The target is an EthD domain-containing protein: MKLIALYKEPPDPAAFEKAYFNTHLPLIAKVPGLRRTAITRIRRTLVGDGYSLMAEMYFQDDEVFKAAMKSPEMEAAGDNLNSFADGLVTMMFGAE

The starting binder is a nanobody, numbered sequentially along its chain: QLQLQESGPGLVKPSETLSLTCTVSGGAIRNSGYYWSWIRQPPGKGLEWIGHIYYFGGFNYNPSLKNRVTISVDTSKNQFSLKLSSVTAADTAVYYCAREDIYGRTEDSRGQGTLVTVSS

Predicted structure:
């Protein structure tokens, strides 16, 4: 299972980068059952809505993922995200 | 213990907007594992899912209703709301708010429901 976050171009890219990498990712790292995080800096959108960053968070199975999504650690990460990325994020989950 | 309580006017005039609020107690709306949803049951008919919202404000609506539906969340009051515009007699129903697991096909908690009648 993985959780996918796509981020639109922020109005202040430097401030977003600082908040994301210095505060948000450490909070994500505390989420129970998180196996791996992959971050893609999007260089160019060829067609469609423009995005600047993609984050993928990997979990072993549905049960681990469901528990992680309900965890206080995920709640704290989401609260932090909302403080600097409100209106920028699209989130989805799926299986490999 | 999680409790959900619907509130709002029980009578709405045709062409106006139906507006309901759900107050959540015994649990936080800020939870990544749940959707917060509205469901209705017209008289003599089955349950109809209206839509749901994630606490970040992301939503999905029933395609048959989507042009008339707005669901919103107020995390500071631990509440979420429904607005259904341009109502007709067909919108007369018992309206329920519910908590929906992000994997579930059904709610895992539901309010008692409130009857809304659309009438001149």
């Amino acid at each position: 299972m993985k959780l996918i976050a796509l981020y639109k171009e922020p109005p202040d890219p430097a401030a977003f980068e600082k908040a994301y990498f210095n505060t948000h990712l450490p909070l994500i790292a505390k989420v129970p059952g998180l196996r791996r995080t992959a971050i893609t800096r999007i260089r160019r959108t060829l067609v469609g809505d423009g995005y600047s960053l993609m984050a993928e968070m990997y979990f072993q199975d549905d049960e681990v993922f469901k528990a992680a999504m309900k965890s206080p650690e995920m709640e704290a990460a989401g609260d932090n995200l909302n403080s600097f990325a409100d209106g920028l994020v699209t989130m989805m989950f799926g299986a490999e | 213990q999680l409790q959900l309580q619907e509130s709002g006017p029980g009578l709405v005039k045709p062409s106006e907007t139906l507006s309901l609020t759900c107050t959540v107690s015994g649990g936080a709306i800020r939870n990544s594992g749940y959707y917060w949803s509205w469901i209705r049951q017209p008289p003599g008919k089955g349950l109809e899912w209206i839509g749901h919202i994630y606490y970040f404000g992301g939503f999905n609506y029933n395609p048959s209703l989507k042009n008339r539906v707005t669901i919103s969340v107020d995390t500071s009051k631990n509440q979420f709301s429904l607005k259904l515009s341009s109502v007709t007699a067909a919108d007369t129903a018992v309206y329920y708010c519910a908590r929906e697991d992000i994997y579930g096909r059904t709610e895992d908690s539901r309010g008692q429901g409130t009857l809304v009648t659309v009438s001149s």

Every structure and outcome here is a computed prediction, with no experiment to confirm it.

## Design 1: Y103->P

Suppose Y103->P is introduced into the binder's CDR3, where Y103 has no assignable contacts because the starting complex is uncertain. What happens to binding?

It is predicted to weaken. The proline design cannot be placed reliably on the target either, so no contacts explain the result. The starting binder remains the parent sequence, meaning the best so far and the basis for comparison.

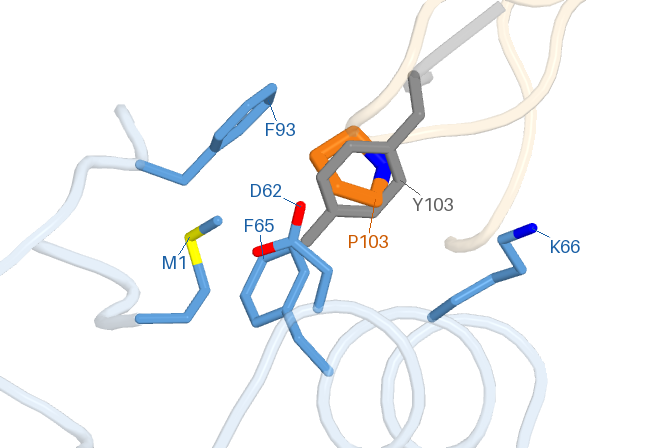
Y103->P is shown with the old side chain in gray, the new one in orange and target residues, including F65, K66 and F93, in blue. In every panel, a dashed line is a polar contact in that particular model; some don't hold up in repeat predictions, and the text doesn't count them.

## Design 2: Y103->V

With Y103->V at the same unresolved position, does the binder become less sticky toward the target?

No, it is predicted to become stickier. The binder now takes a definite position, with V103 against F65 and K66 of a target helix. A compact hydrophobic side chain probably suits the phenyl ring and the lysine's carbon chain, without tyrosine's bulk or proline's backbone constraint. V103 enters the parent sequence.

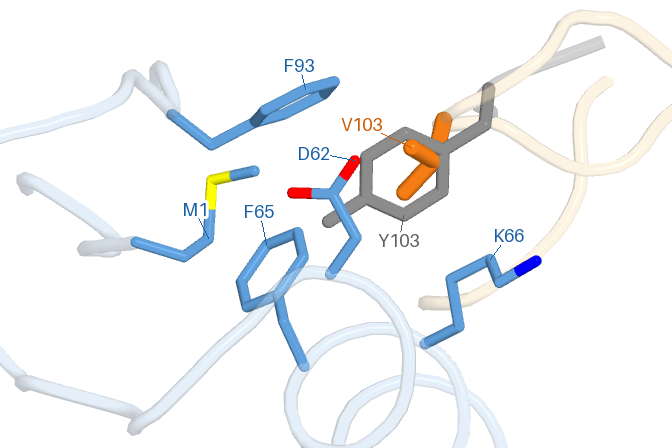
Y103->V is shown with target residues including F65, K66 and F93.

## Design 3: A28->S

A28, in the binder's CDR1, only grazes the target's E75. Would A28->S make binding worse or better?

Far better, according to the prediction. S28 forms a hydrogen bond to E75, and the binder's R30 also settles against that glutamate. The added hydroxyl gives the carboxylate a partner and may steady the neighbouring loop. S28 is carried forward with V103.

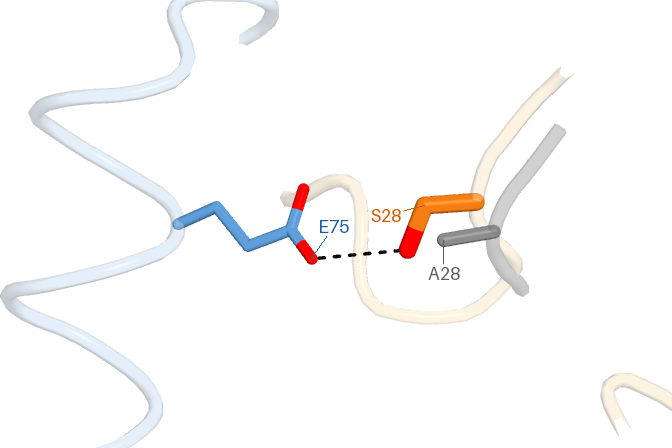
A28->S is shown with the target's E75.

## Design 4: Y34->S

The binder's Y34, in CDR1, rests against the target's K70. Is the Y34->S version a better binder than the parent sequence?

No, it is predicted to be a far poorer one, and its placement on the target becomes uncertain. An aromatic ring offers a broad surface for a lysine side chain to lie along, which serine is probably too small to supply. Y34 stays.

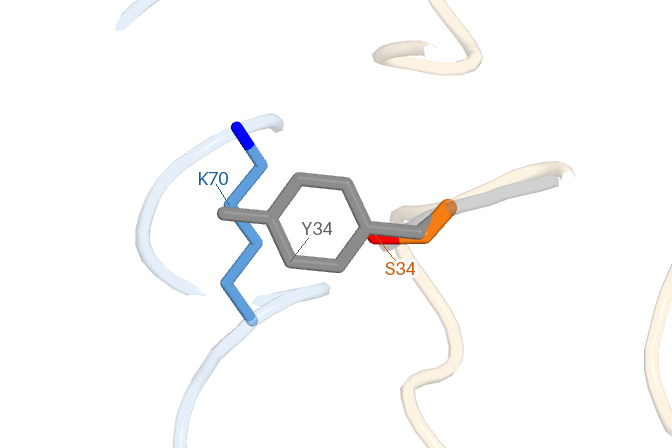
Y34->S is shown with the target's K70.

## Design 5: D101->Q

D101, in the binder's CDR3, forms a salt bridge with the target's K70. Is binding diminished in the D101->Q variant?

Yes, predicted binding is greatly diminished. Q101 lies against K70 and hydrogen-bonds to it, but carries no charge. A longer, neutral amide appears to be a poor replacement for the short carboxylate, so the parent sequence keeps D101.

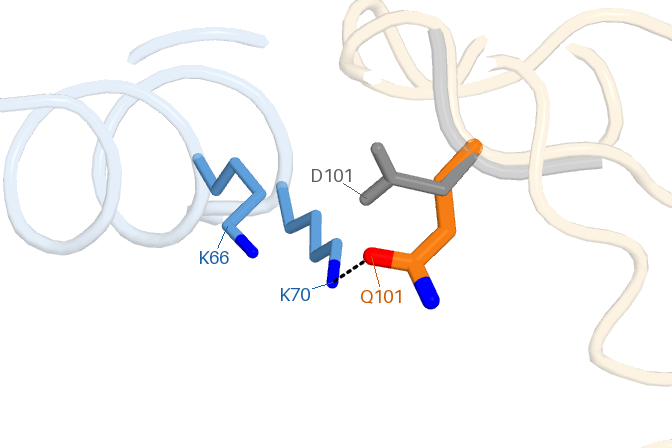
D101->Q is shown with the target's K66 and K70.

## Design 6: V103->F

Suppose V103->F replaces the CDR3 valine that sits against the target's F65 and K66. What happens to binding?

It is expected to weaken. F103 keeps both contacts and also reaches the target's M69 and F93, so lost contacts at this position are not the explanation. The ring may be too bulky to sit comfortably here. V103 is retained.

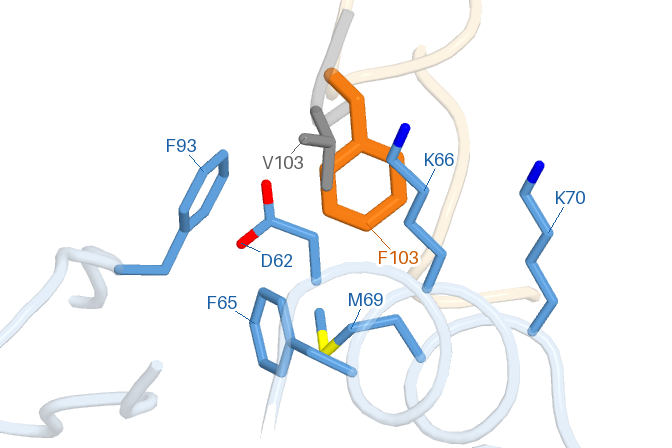
V103->F is shown with target residues including F65, K66, M69 and F93.

## Design 7: F56->L

F56, in the binder's CDR2, covers the target's helical residues G78, L81 and N82 and the strand residue M91. With F56->L, does the binder become less sticky?

Yes, it is modelled as less sticky. L56 merely brushes N82 and M91 and no longer reaches G78 or L81. Leucine is also hydrophobic, so this patch seems to need the reach and flat face of the ring. F56 stays.

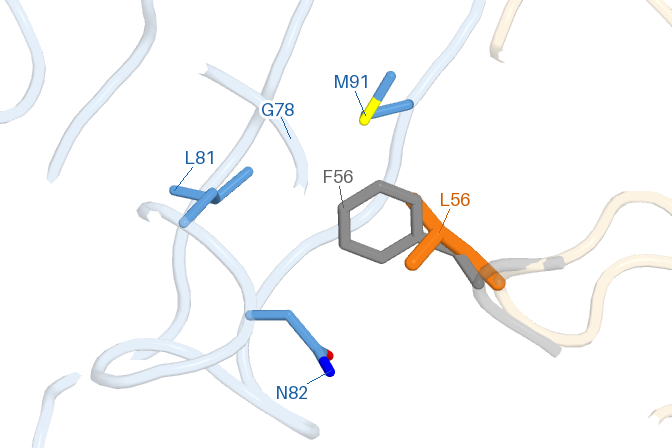
F56->L is shown with the target's G78, L81, N82 and M91.

## Design 8: D101->G

Would D101->G, which removes the CDR3 side chain paired with the target's K70, make the binder worse or better?

Worse, by prediction. G101 makes no lasting contact with the target, and the missing salt bridge is the likely cost. The penalty is smaller than with glutamine, which suggests that an ill-suited side chain can hurt more here than none. The parent sequence is unchanged.

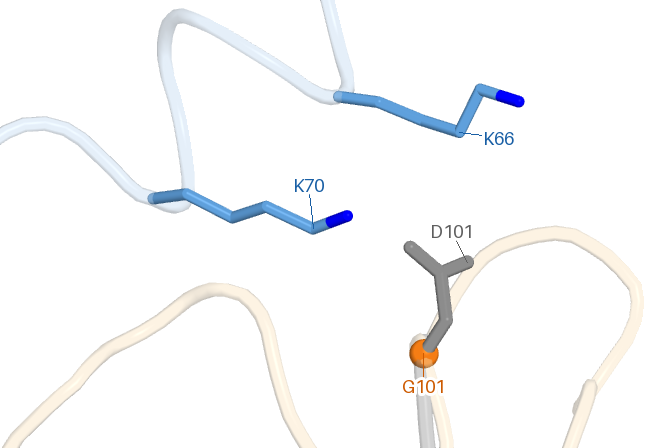
D101->G is shown with the target's K66 and K70.

## Design 9: Y54->R

Y54, in the binder's CDR2, makes only light contact with the target's M69 and M91. Does the Y54->R version bind better than the parent sequence?

No, it is predicted to bind far more poorly. R54 skims the same methionines, but the binder's F56 loses its packing against M91. The tyrosine may help position F56, and a charged group probably suits this nonpolar patch badly. Y54 is kept.

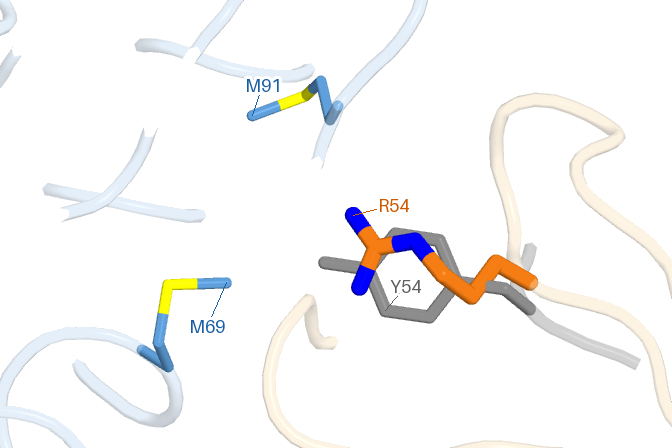
Y54->R is shown with the target's M69 and M91.

## Design 10: V103->I

Is binding diminished by V103->I, which adds one carbon to the CDR3 side chain touching the target's F65 and K66?

Yes, computed binding is diminished. I103 holds those contacts and adds the target's F93, so the contacts alone do not account for the decline. Together with phenylalanine, this suggests limited room at the position. Valine remains.

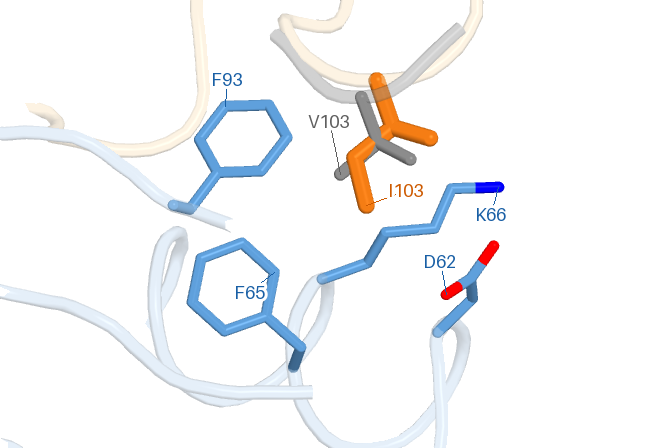
V103->I is shown with the target's D62, F65, K66 and F93.

## Design 11: D101->W

Suppose D101->W puts tryptophan in place of the CDR3 aspartate that pairs with the target's K70. What happens to binding?

It is predicted to weaken sharply, and the binder no longer has a reliable position on the target. Tryptophan probably adds crowding to the loss of charge. Aspartate outranks small, medium and large neutral replacements and stays in the parent sequence.

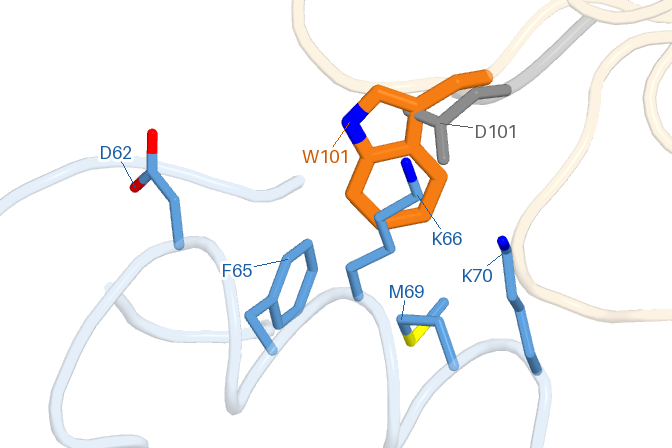
D101->W is shown with target residues including K66, M69 and K70.

## Design 12: N31->S

N31, in the binder's CDR1, lies against the target's K70 and hydrogen-bonds to its backbone. With N31->S, is the binder less sticky?

Yes, it is expected to be less sticky. S31 has only glancing contact with the target's M69 and K70, and the hydrogen bond is gone. Serine is polar too, but is probably too short to span the gap. N31 stays.

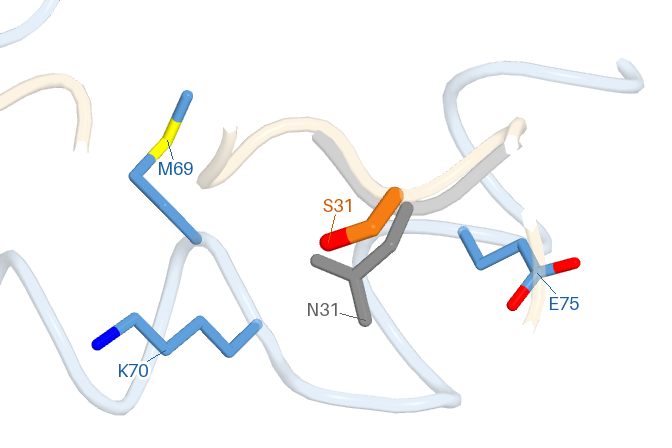
N31->S is shown with the target's M69, K70 and E75.

## Design 13: G104->E

G104, in the binder's CDR3, has no consistent contact with the target. Would G104->E make binding worse or better?

Better, in the prediction. E104 forms a salt bridge with the target's K66. It also comes close to the target's negatively charged D62 and E63, but the attraction apparently outweighs that repulsion. E104 joins S28 and V103 in the parent sequence.

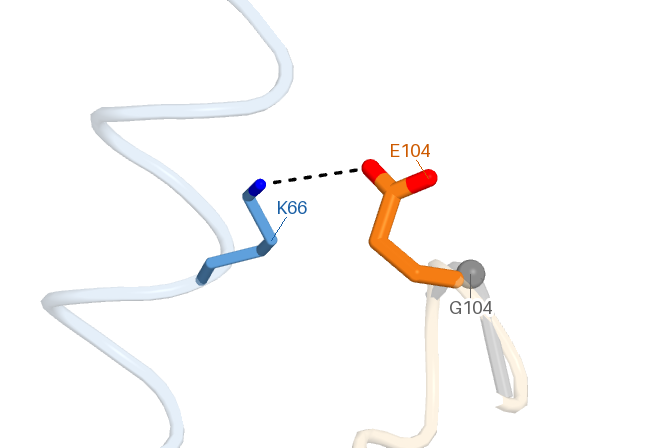
G104->E is shown with the target's K66.

## Design 14: N31->R

N31->R replaces the CDR1 asparagine that bonds to the backbone of the target's K70. Is this version a better binder than the parent sequence?

No, it is predicted to be much poorer, with no dependable arrangement of the complex. Arginine can donate hydrogen bonds, but is probably too long for this site and brings a positive charge near the lysine. N31 is retained.

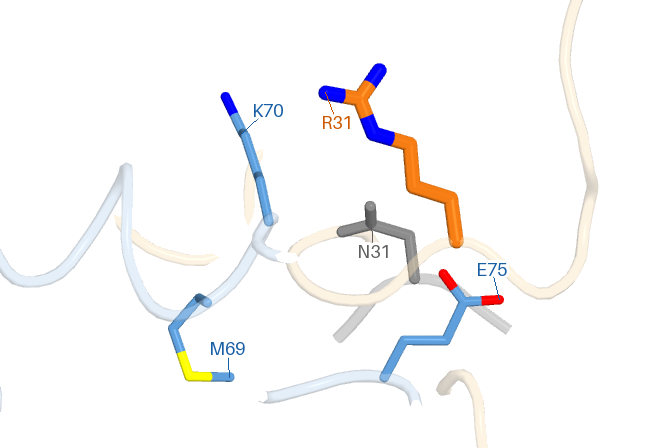
N31->R is shown with the target's M69, K70 and E75.

## Design 15: Y34->Q

Is binding diminished by Y34->Q, which swaps the CDR1 ring lying against the target's K70 for a flexible amide?

Yes, modelled binding falls steeply. Q34 hardly reaches K70. The binder's S32 gains a backbone-to-backbone hydrogen bond with the target's M69, but its N31 and Y55 lose their hydrogen bonds to the target's K70 and D79 respectively, and its I102 comes away from M69. These changes span all three binder loops, suggesting that the ring helps seat the whole interface. Y34 stays.

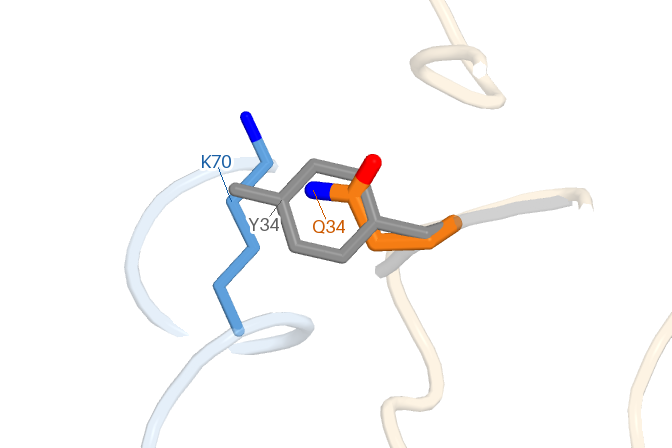
Y34->Q is shown with the target's K70.

## Design 16: V103->F alongside E104

With E104 in the parent sequence, the binder's V103 touches the target's F65, K66 and F93. Suppose V103->F is introduced now. What happens to binding?

It is again predicted to weaken. F103 adds the target's M69 and K70 to those contacts, while the binder's I102 loses its hold on M69. E104 is no longer close to the target's D62 and E63, but any relief from repulsion seems insufficient. The ring may be displacing its CDR3 neighbours, and V103 is kept.

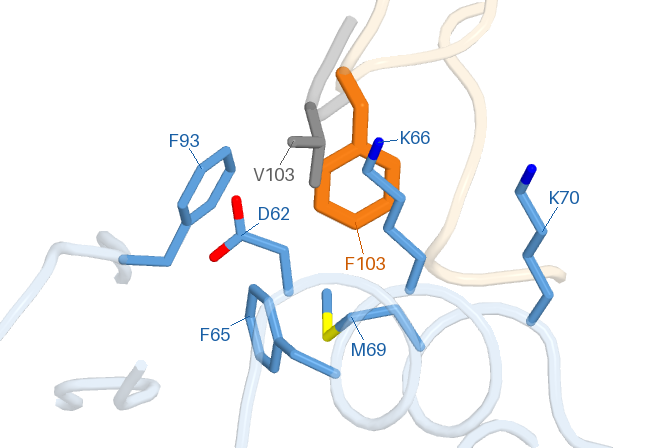
V103->F is shown with the target's D62, F65, K66, M69, K70 and F93.

## Design 17: S32->I

S32, in the binder's CDR1, is tucked against the target's M69. With S32->I, does the binder become less sticky?

Yes, it is predicted to be far less sticky. I32 touches both M69 and M74 of the target, so its contacts do not explain the drop. A larger, branched side chain might hinder the loop's close approach to the helix. S32 remains.

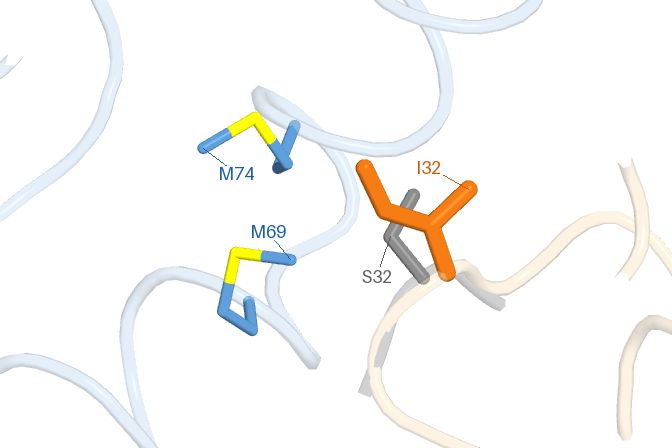
S32->I is shown with the target's M69 and M74.

## Design 18: Y34->V

Would Y34->V, a small hydrophobic replacement for the CDR1 tyrosine against the target's K70, make binding worse or better?

Far worse, as computed. V34 only grazes K70. The binder's D108 gains a salt bridge with that lysine, but its R30 loses one with the target's E75, and its N31 and Y55 again lose their hydrogen bonds to K70 and D79. Hydrophobicity alone apparently cannot replace the ring, and the substitution is not carried forward.

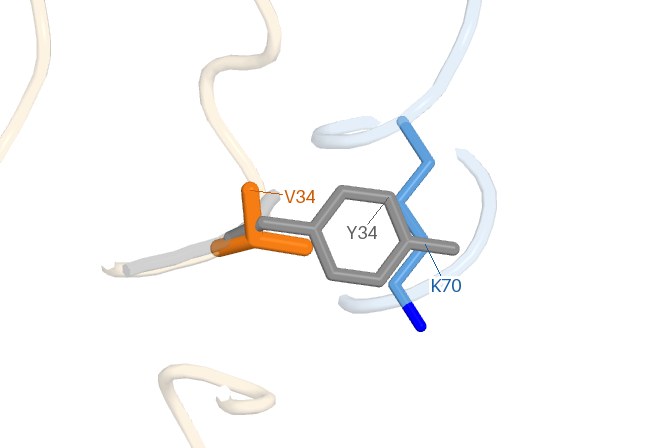
Y34->V is shown with the target's K70.

## The overall best design

Which design ranks highest?

It is A28->S/Y103->V/G104->E, which has a confidently modelled interface and is predicted to bind far better than the starting nanobody.

Its sequence is: QLQLQESGPGLVKPSETLSLTCTVSGGSIRNSGYYWSWIRQPPGKGLEWIGHIYYFGGFNYNPSLKNRVTISVDTSKNQFSLKLSSVTAADTAVYYCAREDIVERTEDSRGQGTLVTVSS

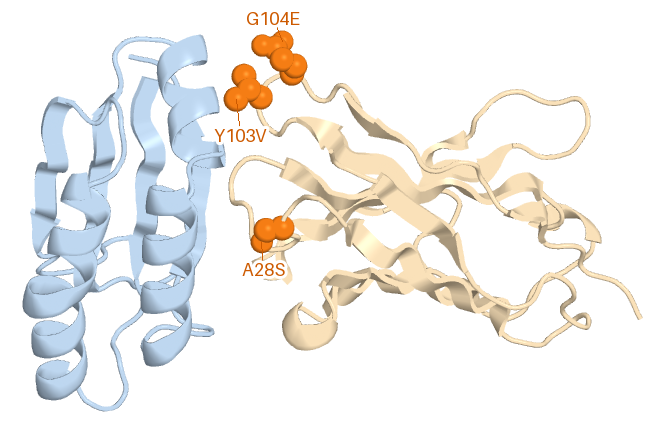
The whole final complex is shown with the target in pale blue, the binder in pale orange and the side chains of A28->S/Y103->V/G104->E as orange spheres.

## What does this target want from a binder?

The predictions favor a binder that surrounds the target's K70 with an aspartate at 101 for its charge, a tyrosine ring at 34 for its side chain and an asparagine at 31 for its backbone. Beside them, the binder's small S32 and G33 sit close to the target's M69, with G33 making a backbone hydrogen bond.

They also favor complementary partners for other charged target residues: a hydroxyl at binder position 28 for E75 and a glutamate at 104 for K66. In the final model, the binder's R30 pairs with E75 and D79 and its Y55 hydrogen-bonds to D79, although no substitution tests either position.

On the nonpolar surfaces, the preferred binder residues are phenylalanine at 56 over the target's G78, L81, N82 and M91, tyrosine nearby at 54, and a compact valine at 103 against F65, K66 and F93, with I102 covering M69 and F93.

The predictions argue against removing the charge at 101, giving up the rings at 34 and 56, shortening 31, placing arginine at 31 or 54, and putting proline at 103. They also disfavor extra bulk at 32 and 103, where larger side chains can touch more of the target and still give weaker predicted binding.